Side-chain substitutions in a minibinder against a Rhodococcus H-X9-DG protein

The target is the prepilin-type processing-associated H-X9-DG protein from Rhodococcus.

Target sequence: MTTSTFTTIDLAGTTQPARAPASSVVVLVYRGTESDQTIDTADLERAVAHPLMAAFSAVQHHWPAITDARHRGRVVVLAPATAALGDPPRPLDCAVTGALISFVRSVAIELQRHGGAANAVFYDTDPNEPAVTELIAALTAEHAGAVTGQEIYAANGTDLGRLHP

Starting binder sequence: DDRLDRLFRRFFAAVVDFVKEDDFDALELRDTFAVFMRILIADFLRDGVEDEEEEEALVERAKEEVREDRRRRRRRRRR

Every structure and every effect on binding described here is a computer prediction, not a measurement.

Round 1 makes two substitutions on the binder's second helix, R30→S and L45→F. R30 hydrogen-bonds to the backbone of target A84 and L85 and rests against A84, C94 and P165; binder L45 has no lasting contact. Adding the pair should make binding weaker. F45 reaches target W63 and E110, but S30 keeps only target C94, now with a backbone hydrogen bond. Losing arginine's reach plausibly costs more than the ring gains. The starting design remains the template, the best design so far and the base for the next round.

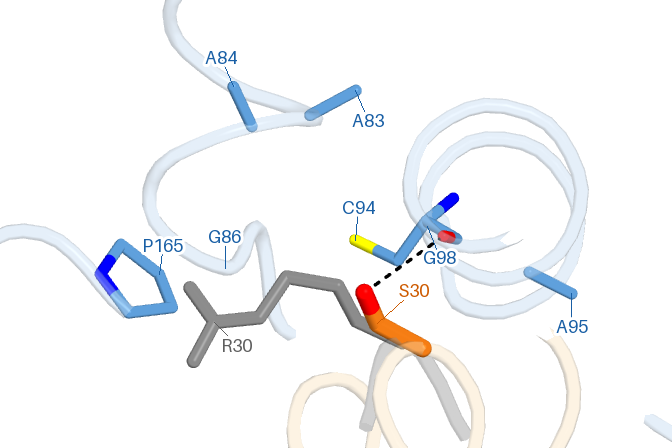
Binder R30→S near target A84, C94 and P165, with the old side chain gray, the new one orange and target residues blue. Throughout, dashed lines are the polar contacts of just the one model drawn; the description keeps to bonds found in a majority of the models.

Round 2 tries L29→M and R46→D on the same helix. L29 lies against target I39 and P91, while binder R46 is out of contact. This variant is predicted to bind more tightly than the template. M29 keeps both partners and adds target A95, and binder L45 now meets target E110. The longer, flexible methionine may fill this nonpolar patch better, though D46 could contribute through charge without touching the target. Both substitutions carry forward.

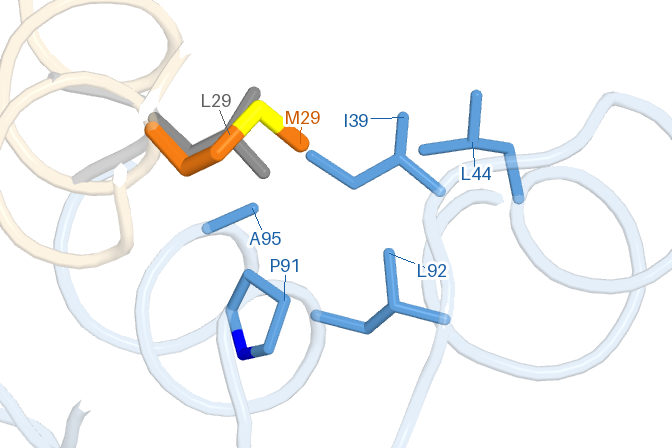
Binder L29→M among target I39, P91 and A95.

Round 3 combines I41→L with L45→F. I41 touches target F56, F103 and S106, and binder L45 touches target E110. The binder bearing both is predicted to outperform the template. L41 gives up F56 but holds the other two, while F45 spans target S106 and E110. The broad ring may cover this end of the site more fully, although its effect cannot be separated from leucine's. Both join the template.

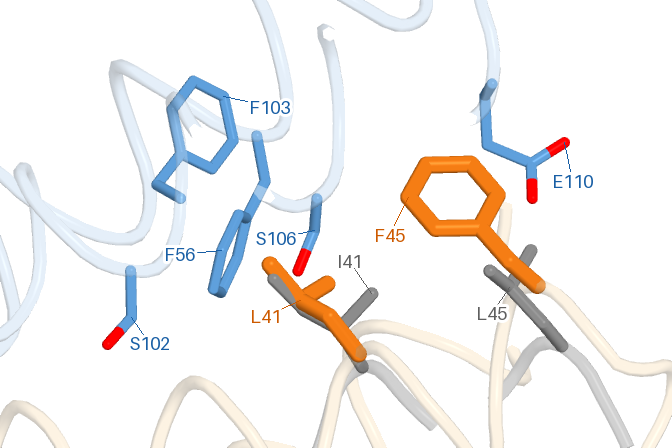
Binder I41→L and L45→F beside target F56, F103, S106 and E110.

Round 4 tests R9→E on the first helix and A34→M on the second. R9 forms a salt bridge with target E45; A34 sits on target G98 and makes a backbone hydrogen bond to S102. These changes should leave binding about the same. M34 adds target I101 and P165, while E9 loses the bridge and only grazes target M53. A gain and a loss may cancel, or neither may matter much. The template stays.

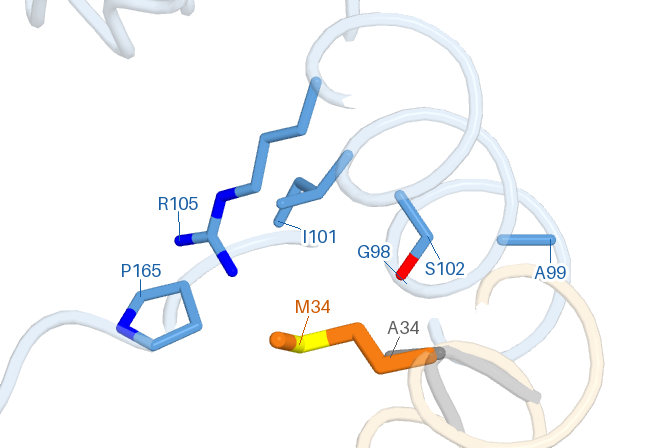
Binder A34→M near target G98, I101, S102 and P165.

Round 5 introduces D1→G and A34→G. D1, at the binder's tip, brushes target Q60, and A34 contacts target G98 and S102. Predicted binding is on par with the template, which is kept. G1 still brushes Q60. G34 loses the packing on G98 but retains the hydrogen bond, which needs no binder side chain, suggesting that alanine's methyl group contributes little.

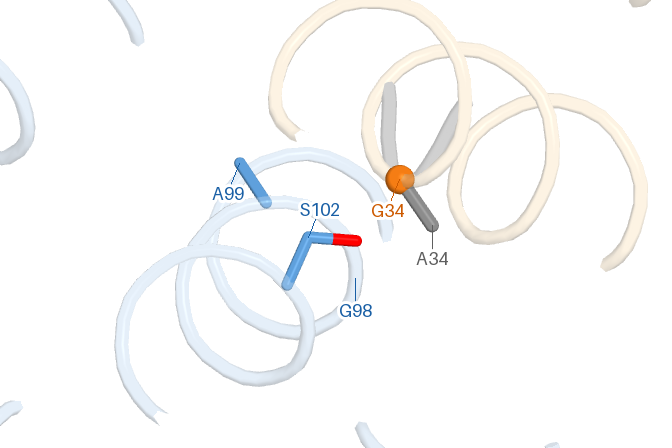
Binder A34→G opposite target G98, A99 and S102.

Round 6 makes D5→N and R38→K. In the template, D5 rests on target M53 and R38 skims target S102. The resulting binder is expected to perform like the template. Both new residues keep those contacts, and binder V16 settles against target T41. Neither aspartate's charge nor the exact shape of the basic side chain seems important here. Neither substitution is retained.

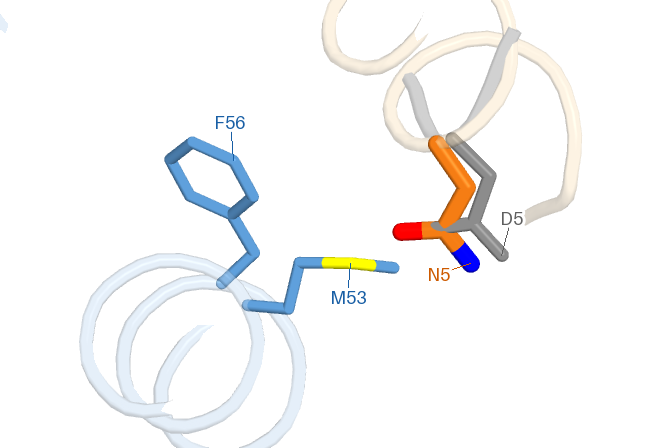
Binder D5→N beside target M53 and F56.

Round 7 brings together F12→Y, R30→N and F33→Q. F12 lies across target L44, E45, V48 and A49. R30 engages target A84, C94 and P165, and F33 sits among target V48, A95 and A99. Adding all three should make binding much weaker. The binder can no longer be placed reliably, so its new contacts are unknown. A polar amide in F33's nonpolar pocket is one plausible cause, but the other changes may share the blame. The template is unchanged.

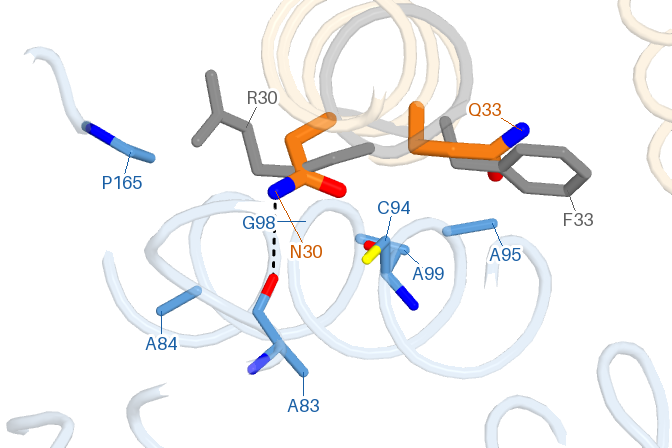
Binder F33→Q and R30→N with target A84, C94, A95, A99 and P165.

Round 8 pairs R38→Y with L41→K. R38 makes glancing contact with target S102, and L41 leans on target F103 and S106. The prediction is looser binding than the template's. Y38 adds no contact, and K41 keeps S106 but loses F103. A charged amine probably suits that aromatic surface less well than leucine does, and new contacts from binder L40 and F44 to target F56 apparently fail to compensate. The pair is dropped.

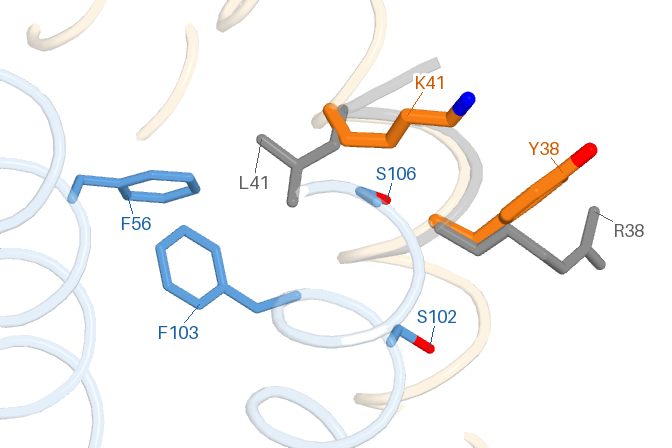
Binder L41→K and R38→Y near target F56, S102, F103 and S106.

Round 9 applies L4→V, F12→V and L41→F. L4 touches target F56 and Q60, F12 covers target L44, E45, V48 and A49, and L41 meets target F103 and S106. The binder bearing these is predicted to underperform the template. V4 trades Q60 for target M53, V12 reaches only E45, and F41 leaves its partners for F56. Valine is likely too small to replace the ring at binder position 12, though all three sites shift. None carries forward.

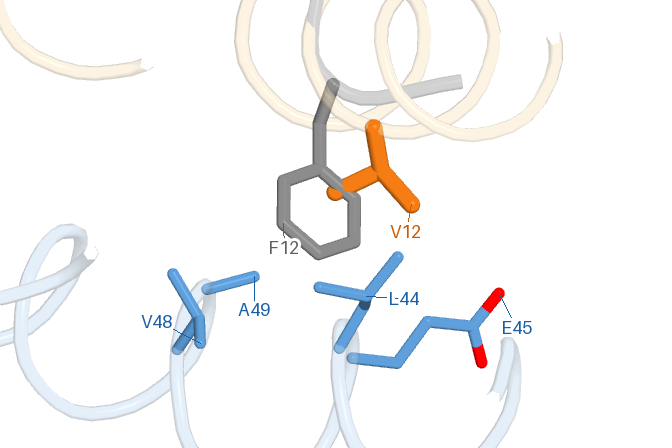
Binder F12→V facing target L44, E45, V48 and A49.

Round 10 tries R30→F and F33→D. R30 hydrogen-bonds to the backbone of target A84, and F33 fills the space between target V48, A95 and A99. Together they should weaken binding greatly. No dependable arrangement of the complex emerges, leaving only chemistry to reason from. A phenyl ring cannot donate a hydrogen bond as arginine can, and burying aspartate among nonpolar residues is usually costly. The template stands.

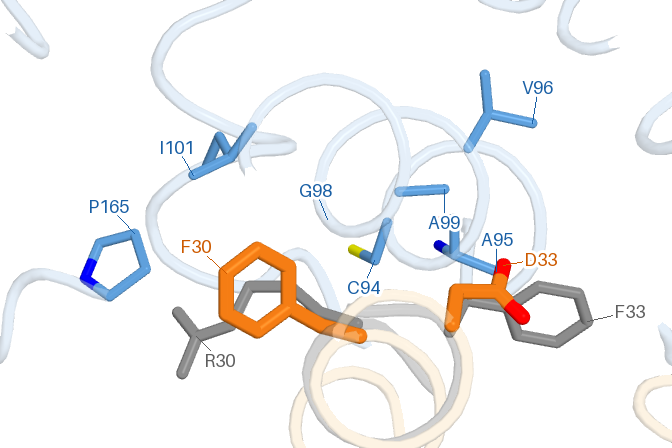
Binder R30→F and F33→D with target C94, A95, A99 and P165.

Round 11 makes V19→W and A26→M. V19, on the first helix, grazes target I39 and L44; A26, on the second, nestles against target P88, P91 and C94. Modelled binding is far looser than the template's. W19 presses on I39 and M26 loses C94, while binder D5, F8 and V16 lose target M53, A49 and L44 respectively. The added bulk may lever the first helix out of position. Both substitutions are set aside.

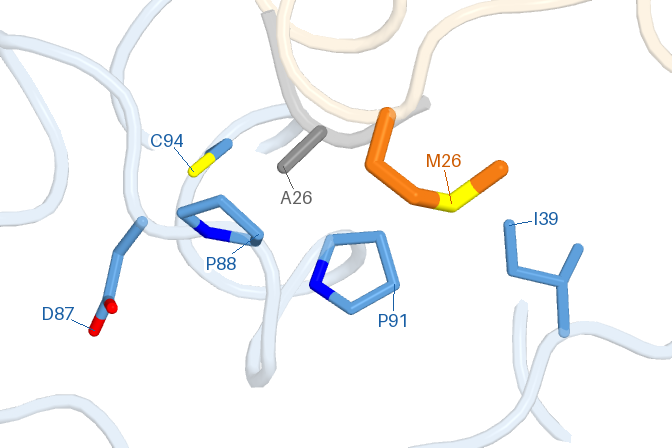
Binder A26→M among target I39, P88, P91 and C94.

Round 12 tests F12→R and K20→Y on the first helix. F12 contacts target L44, E45, V48 and A49, and K20 hydrogen-bonds to target T41. This binder is expected to fall far short of the template. R12 forms a salt bridge with E45 but abandons the three nonpolar partners, and Y20 exchanges the hydrogen bond for contact with target D40. The new charge pair seems a poor replacement for what is lost. The template is retained.

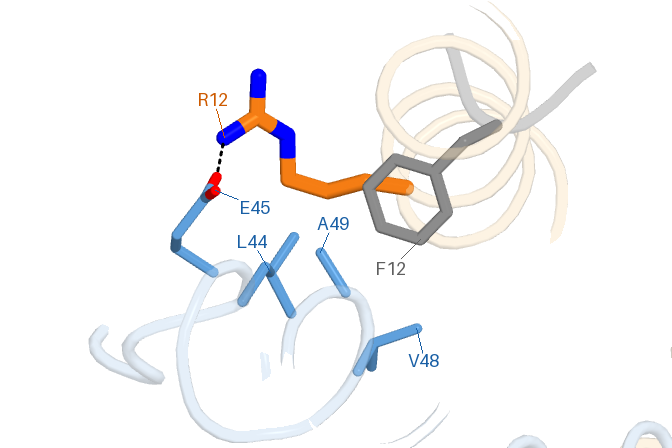
Binder F12→R beside target L44, E45, V48 and A49.

Round 13 combines L27→F, L41→I and F45→N. L27 touches target G86, L41 touches target F103 and S106, and F45 lies over target S106 and E110. Adding this set should make binding weaker. F27 gains target P88 and I41 regains target F56, but N45 makes no sustained contact. Losing the ring is a likely explanation, consistent with round 3, although binder position 41 changes in both rounds. The set is discarded.

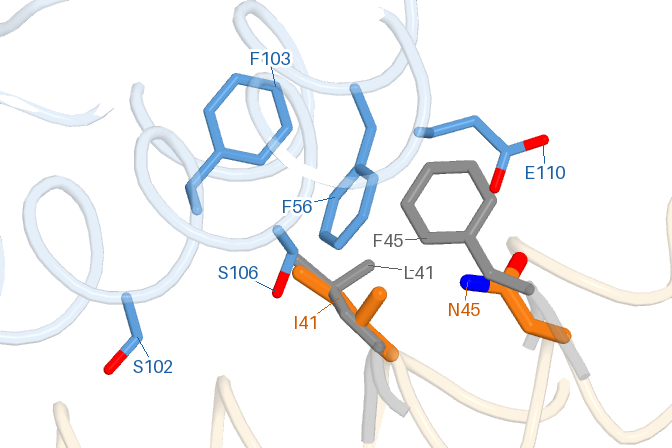
Binder L41→I and F45→N near target F56, F103, S106 and E110.

Round 14 introduces R38→Q and R76→M. R38 only brushes target S102, and R76, on the third helix, does the same with target L163. Computed binding is level with the template's. Q38 remains at the edge of S102 and M76 is out of contact, so both arginines appear peripheral. The template stays as it is.

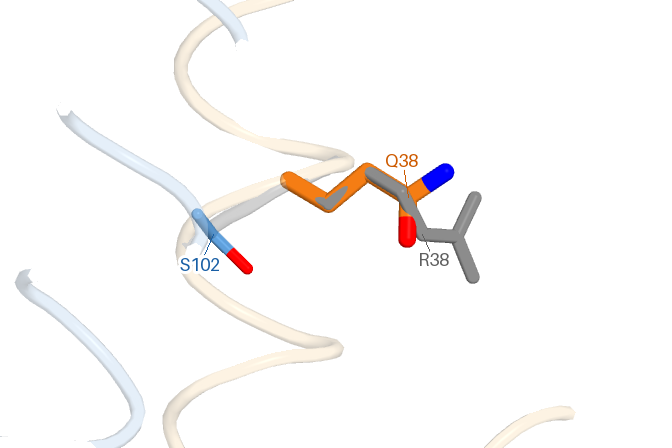
Binder R38→Q next to target S102.

Round 15 applies D5→E, E50→K and R79→Q. D5 lies against target M53, while binder loop residues E50 and R79 have no regular contact with the target. The binder bearing all three is predicted to outperform the template. E5 still rests on M53, and K50 and Q79 remain off the interface, so the contacts do not explain the gain. Net charge or glutamate's greater liking for helices might play a part. All three enter the template.

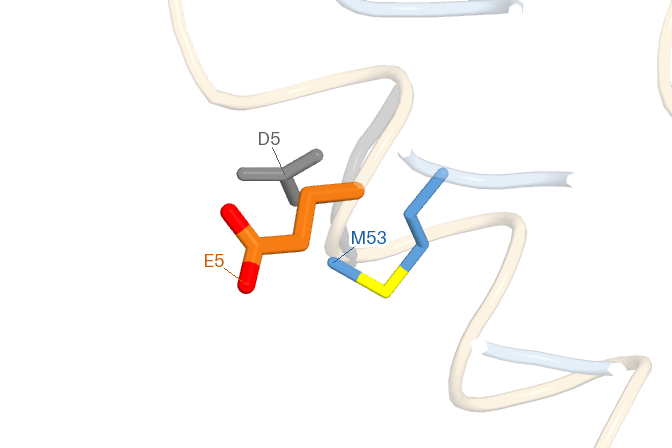
Binder D5→E next to target M53.

Round 16 makes V19→M, A26→M and V35→S. V19 skims target I39 and L44, A26 fits against target P88, P91 and C94, and V35 skims target S102. The variant is predicted to bind far more loosely than the template. M19 packs against I39 and L44, but M26 leaves all of alanine's partners for I39, and S35 is out of contact. Binder K20 also loses its hydrogen bond to target T41. As in round 11, crowding may displace the binder, but positions 19 and 26 grow together both times, so neither can be singled out. None is kept.

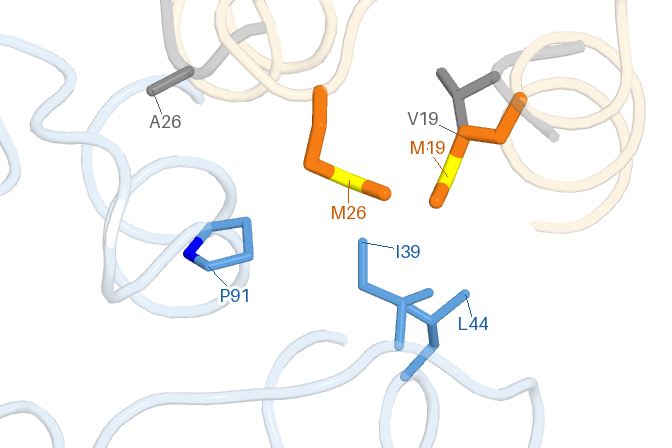
Binder A26→M and V19→M near target I39, L44 and P91, with the old binder overlaid on the new pose.

The best design overall is the template from round 15, which carries D5→E, L29→M, I41→L, L45→F, R46→D, E50→K and R79→Q. It is predicted to bind far better than the starting design, and its interface is modelled with confidence.

Final binder sequence: DDRLERLFRRFFAAVVDFVKEDDFDALEMRDTFAVFMRILLADFFDDGVKDEEEEEALVERAKEEVREDRRRRRRRRRQ

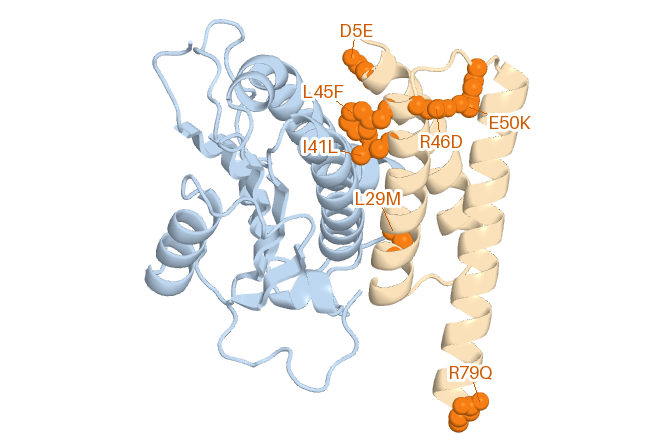
The whole final complex, with the target pale blue, the binder pale orange and side chains that differ from the start as orange spheres.

For this target, the predictions favor two helices presenting a largely nonpolar face. On the first, binder F8 and F12 cover the target from L44 to F56, with binder K20 hydrogen-bonding to target T41 alongside. On the second, binder F33 and M37 lie over target V48, L52, F56, A95, A99 and F103, and the long R30 reaches the target backbone at A84. F8 and M37 are never varied, so their importance is inferred from contacts alone. Around this core, the favored binder has a flexible methionine at 29, leucine at 41 together with phenylalanine at 45, and small side chains at 19 and 26. Binder positions 1, 9, 34, 38 and 76 appear more forgiving.

The predictions disfavor designs that replace binder F12 or R30, put a polar or charged residue at 33, 41 or 45, or enlarge 19 and 26 together, though each warning rests on substitutions made in combination. Preserving the existing nonpolar fit appears to matter more than collecting new contacts at its edges.